# Reading a minibinder's interface with RbcX

The starting design is an 81-residue minibinder, a loop followed by two helices, set against the cyanobacterial protein RbcX.

Target sequence: MDIKRSTKSISSMLINFLTYEAVKTVHEQLLETDRLKALWFNQFSTREKIQNGELYIKELLEVHQDLAFRIMTVREHLANEILDFIPEMTRTGIQQSNMQLRCQHLDRIMTTQASEGYAECENLEPELEITADEPEGDRAST

Starting design: DDDDNNIFGSPEIEEEFYNKVKKKYELISEALENLDDDDDDDDDELRAAYRLALRALRIILRRLRKQIRKQRRKEEERRRR

The binder's loop lays I7 and F8 against the target around H27 and S45. Helix 1 runs past target R47, Y20 and M13, while helix 2 covers a hydrophobic stretch that includes target I3, I10, F17 and F85.

All structures here are computed, so every effect on binding is a prediction rather than a measurement. Each step mutates the reference, the best design so far, and only an improvement is carried forward.

## Helix 2 and the loop

Problem 1. Binder L52 rests on target P87, and binder R62 has no steady partner. True or false: L to K at position 52, with R to Y at position 62, would boost predicted affinity.

Solution. False; predicted affinity stays level. K52 only grazes target I86 and P87, and Y62 finds no partner, so both positions seem peripheral.

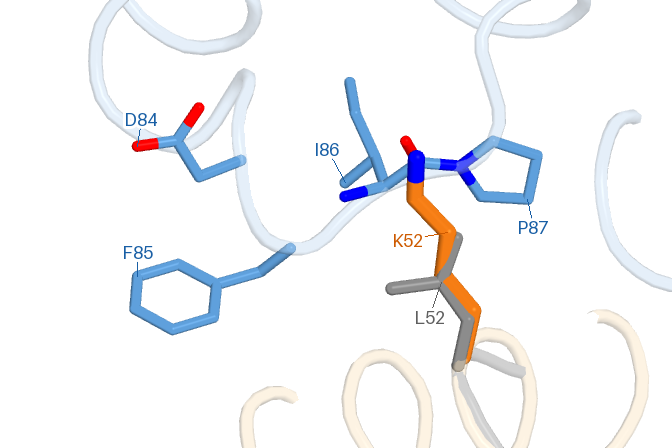
L to K at position 52 near target D84, F85, I86 and P87, with the old binder overlaid on the new pose (old side chain gray, new orange, target blue). Dashes in these pictures mark polar contacts in a single prediction; a bond that most other predictions lack is treated as absent in the text.

Problem 2. Binder N6 brushes target N42. Does N to S at position 6 make the modelled association less stable?

Solution. No, predicted stability is about the same. S6 hydrogen-bonds to target N42, but such a bond may simply replace one to water.

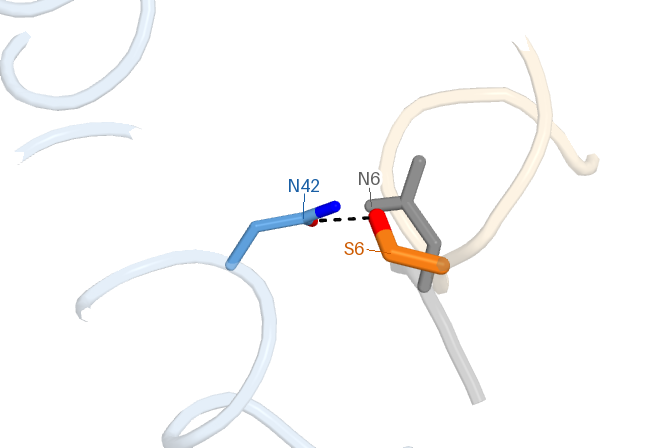
N to S at position 6, beside target N42.

## The polar face of helix 1

Problem 3. Binder K24 hydrogen-bonds to target S9 and lies against M13. Might the variant with K to E at position 24 be expected to bind more poorly?

Solution. No; it should bind better, by prediction, and it becomes the reference. E24 keeps the contact with target M13 but lacks the hydrogen bond. The benefit probably comes from removing a positive charge near target R5.

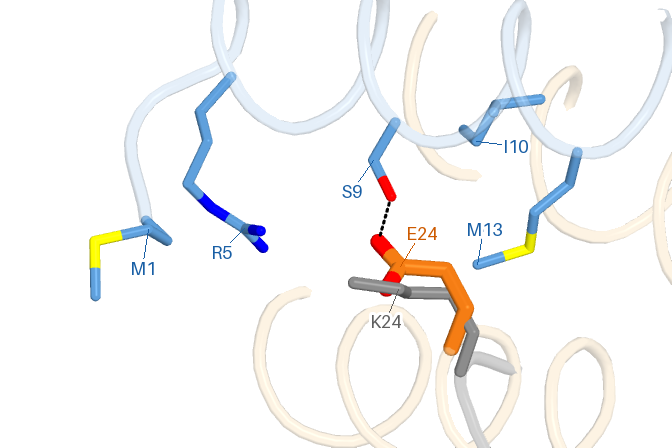
K to E at position 24, with target M1, R5, S9, I10 and M13.

Problem 4. Binder E16 now hydrogen-bonds to target Q51. Does E to D at position 16 help or hurt predicted binding?

Solution. It helps in the model, and D16 is kept. It holds target Q51 and also forms a salt bridge with R47, while binder F8 trades target F41 and N42 for Y20. The shorter side chain may place its carboxylate better between its partners.

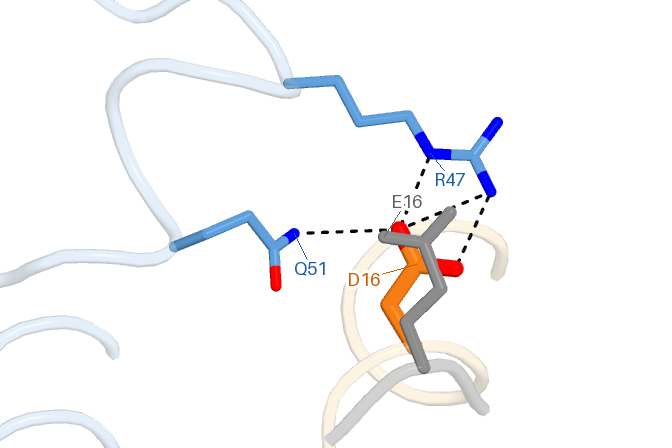
E to D at position 16, with target R47 and Q51.

## Along the length of helix 2

Problem 5. Binder A49 sits against target I3, and binder L64 against target F17. Would A to G at position 49, with L to M at position 64, be expected to raise or lower binding?

Solution. Lower it sharply, the prediction says. G49 loses target I3, M64 still meets target F17, and binder I7 loses its backbone hydrogen bond to target N42. Glycine removes a methyl group and tends to destabilize helices, making it a plausible cause, but neither mutation is tested alone.

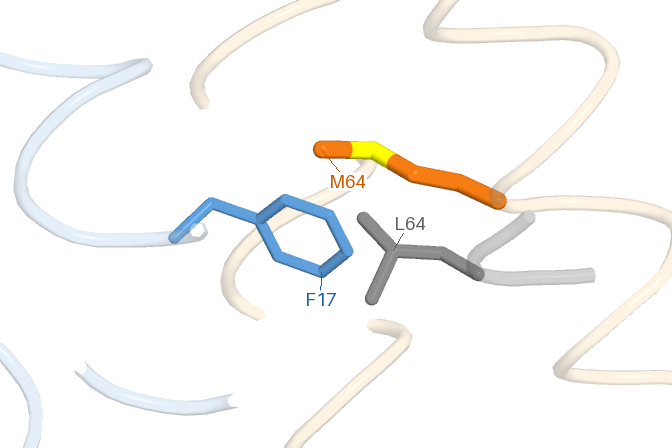
L to M at position 64, against target F17.

Problem 6. Binder A53 only skims target I10, and binder Q67 hydrogen-bonds to target E21. Imagine the reference with A to Q at position 53 and Q to S at position 67. How would predicted affinity compare?

Solution. Predicted affinity is higher, and both mutations carry forward. Q53 lies along target I10 and hydrogen-bonds to S6 and T7, while S67 bonds to target K24. Binder E24 also gains a salt bridge with target R5. Glutamine seems suited to a spot mixing hydrophobic surface with hydroxyl groups, though the credit cannot be divided.

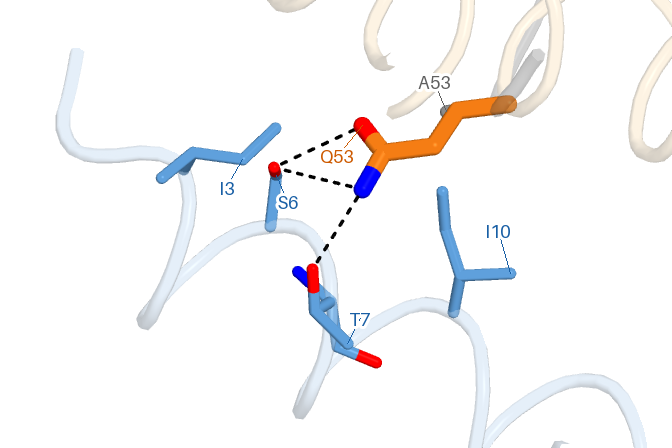
A to Q at position 53, with target I3, S6, T7 and I10.

## Side chains of both helices

Problem 7. Binder I13 nestles against target Y20, R47 and I50. True or false: I to A at position 13 would boost predicted affinity.

Solution. False; predicted affinity holds level. A13 reaches only target R47, but the binder's loop rearranges, with I7 meeting target Y20 and new backbone hydrogen bonds replacing old ones. This may offset the lost packing.

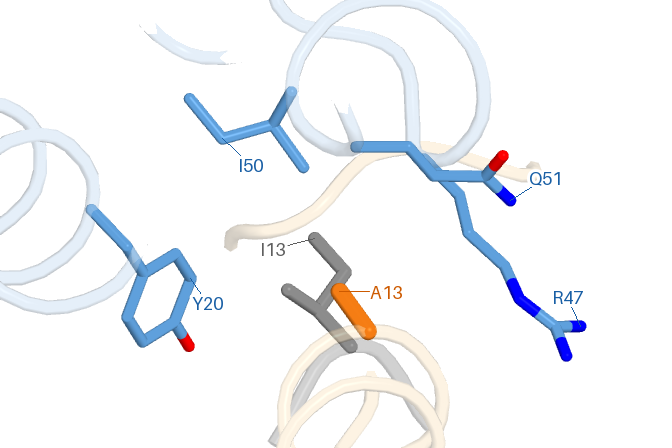
I to A at position 13, with target Y20, R47, I50 and Q51.

Problem 8. Binder L52 currently leans on target F85. Does L to M at position 52 make the modelled association less stable?

Solution. No, the computed stability hardly changes. M52 makes no lasting contact, which again suggests that this position contributes little.

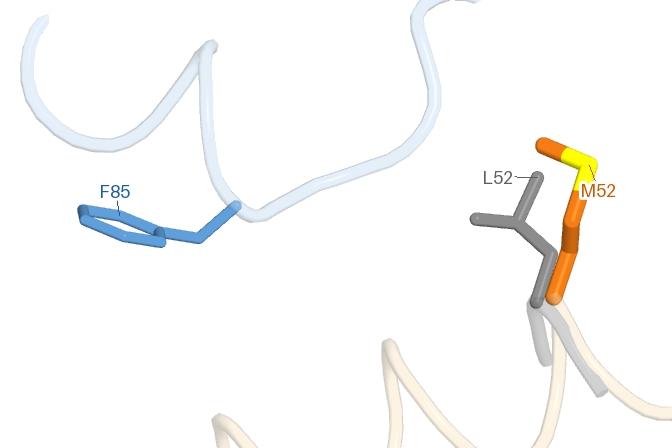
L to M at position 52, near target F85.

Problem 9. Binder V21 makes only glancing contact with target M13. Might the variant with V to Q at position 21 be expected to bind more poorly?

Solution. Yes, much poorer binding is expected. Q21 presses on target M13 and hydrogen-bonds to its backbone, but binder E24, I28 and Y50 lose their contacts with target R5, S6 and I3, respectively. A longer, polar side chain may crowd this spot and lever the binder off the target's N-terminal end.

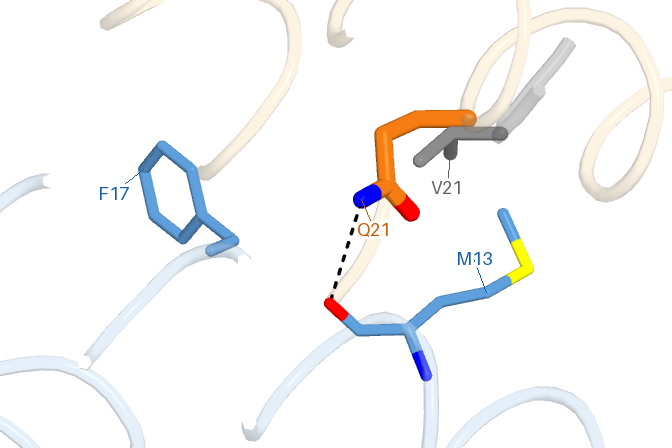
V to Q at position 21, with target M13 and F17.

Problem 10. Binder E24 forms a salt bridge with target R5, hydrogen-bonds to S9 and touches M13. Does E to Q at position 24 help or hurt predicted binding?

Solution. Neither, in the model. Q24 gives up the salt bridge, keeps target S9 and M13, and adds I10. Avoiding a positive charge here seems to matter more than supplying a negative one.

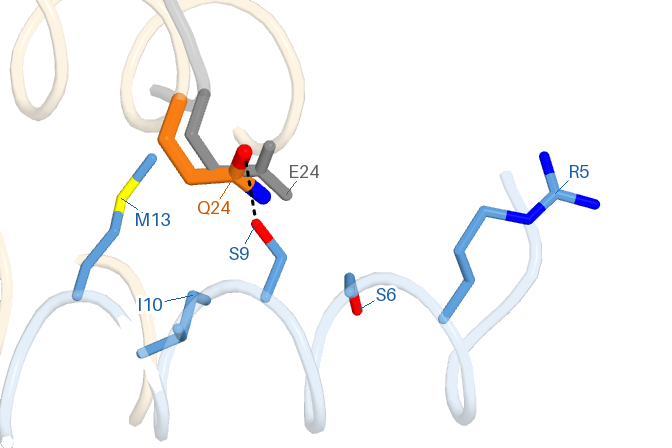
E to Q at position 24, with target R5, S6, S9, I10 and M13.

## The target's hydrophobic stretch

Problem 11. Binder A48 has no steady partner, while binder A56 touches target F85 and I86. Would A to R at position 48, with A to I at position 56, be expected to raise or lower binding?

Solution. Raise it, most likely; this predicted gain gives a new reference. I56 spans target I10, L14 and I86, and binder I59 also reaches I86. R48 remains unpartnered. Filling hydrophobic space at position 56 is the likelier explanation, although the mutations are only tested together.

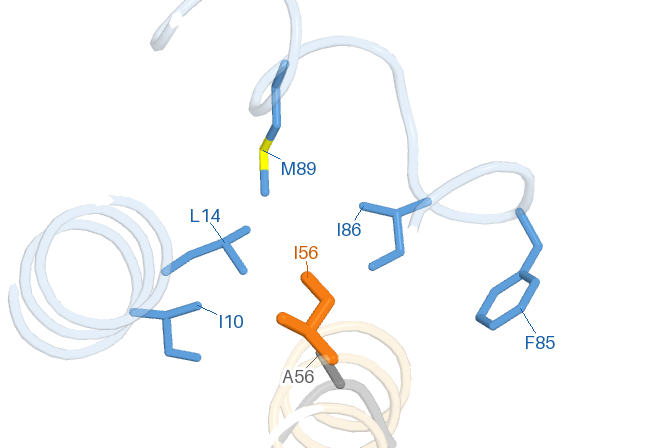
A to I at position 56, with target I10, L14, F85, I86 and M89.

Problem 12. Binder F17 lies on target N16 and Y20. Imagine a version differing from the reference only by F to M at position 17. How would predicted affinity compare?

Solution. Predicted affinity is comparable. M17 packs against target F17 and Y20, so a flexible hydrophobic chain can apparently stand in for the ring. Binder D16 loses target R47 and Q51, perhaps offset by new loop contacts.

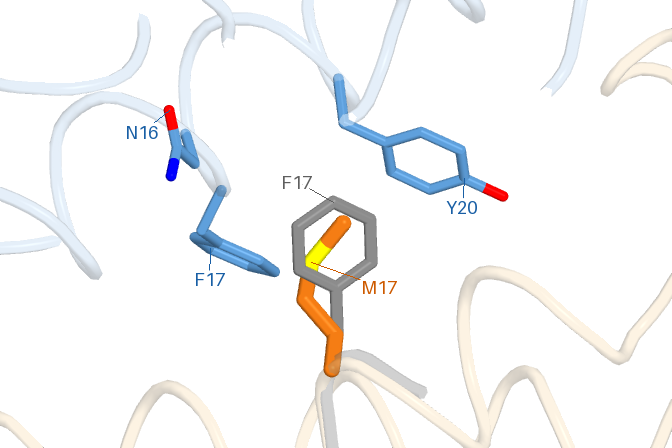
F to M at position 17 with target N16, F17 and Y20, the old binder overlaid on the new pose.

Problem 13. Binder I59 rests against target F85 and I86. True or false: I to W at position 59 would boost predicted affinity.

Solution. False; predicted affinity is much the same. W59 meets target F17 and I82 instead, apparently exchanging one hydrophobic patch for another.

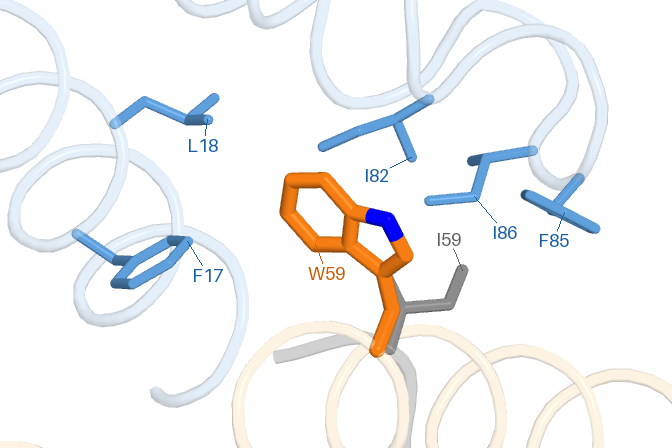
I to W at position 59, with target F17, L18, I82, F85 and I86.

## The loop and its neighboring helices

Problem 14. Binder D4 has no steady partner, and binder F17 touches target N16 and Y20. Does D to E at position 4, with F to M at position 17, make the modelled association less stable?

Solution. No, predicted stability is similar. E4 stays free, M17 again meets target F17 and Y20, and binder D16 again loses its partners, much as in step 12.

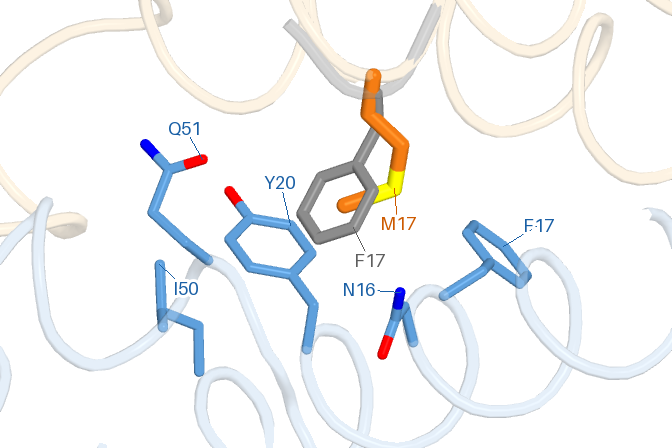
F to M at position 17, with target N16, F17, Y20, I50 and Q51.

Problem 15. Binder V21 lightly touches target M13. Might the variant with V to A at position 21 be expected to bind more poorly?

Solution. No; predicted binding is similar. A21 brushes target M13 just as lightly. Read with step 9, this suggests the position suits small, nonpolar side chains.

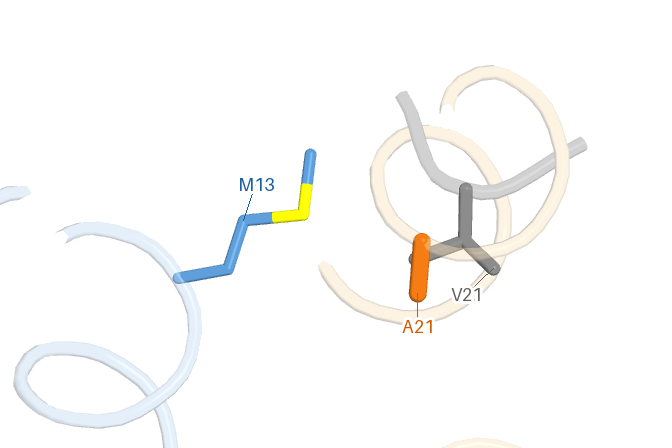
V to A at position 21, beside target M13.

Problem 16. Binder F17 contacts target N16 and Y20, and binder L57 contacts target I10. Does F to N at position 17, with L to F at position 57, help or hurt predicted binding?

Solution. It hurts in the model. N17 makes no steady contact, while F57 touches target I10 and M13. Binder D16 loses its partners and binder E24 its salt bridge, though such losses are tolerated in steps 12 and 10. Missing hydrophobic packing at position 17 or crowding at 57 could be responsible.

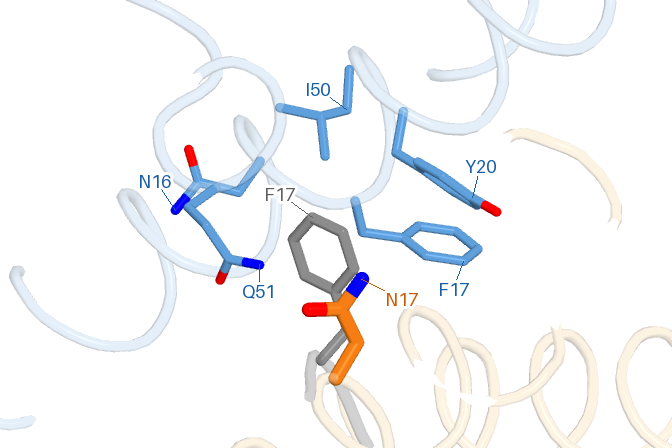
F to N at position 17, with target N16, F17, Y20, I50 and Q51.

Problem 17. Binder D4 makes no lasting contact with the target. Would D to E at position 4, alone, be expected to raise or lower binding?

Solution. Neither; predicted binding is essentially unchanged. E4 is also unpartnered, so the extra length probably goes unused.

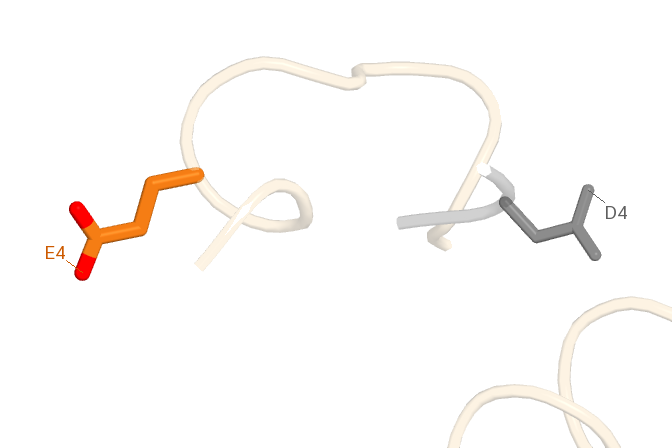
D to E at position 4, with the old binder overlaid on the new pose and no target residue near enough to draw.

## What RbcX wants from a binder

The best design comes from step 11 and carries D16, E24, R48, Q53, I56 and S67. It is predicted to bind far better than the start, with a confidently modelled interface.

Final design: DDDDNNIFGSPEIEEDFYNKVKKEYELISEALENLDDDDDDDDDELRRAYRLQLRILRIILRRLRKSIRKQRRKEEERRRR

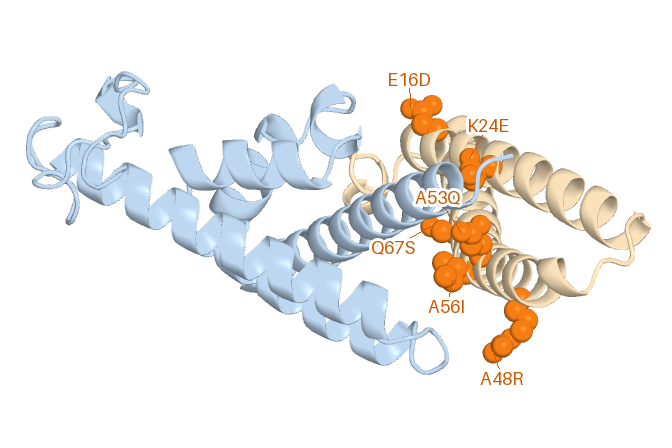
The final complex, with the target pale blue, the binder pale orange and side chains that differ from the start as orange spheres.

The predictions favor hydrophobic cover over target I10, L14, F17, F85 and I86, supplied by binder I56, L57, I59, I60 and L64. Binder I7 and F8 seat the loop, and phenylalanine or methionine at position 17 covers target Y20.

Around this core, they favor aspartate at binder position 16, facing target R47 and Q51, and glutamate or glutamine at 24, near target R5 and S9. Q53 and S67, favored as a pair, supply hydrogen bonds to target S6, T7 and K24. Binder positions 4, 6, 13, 52 and 62 tolerate the changes tried.

The predictions argue against lysine at binder position 24 and strongly against glutamine at 21, where valine or alanine fits. They also disfavor G49 with M64, and N17 with F57. An added hydrogen bond or larger side chain seems to pay only when the surrounding interface can accommodate it.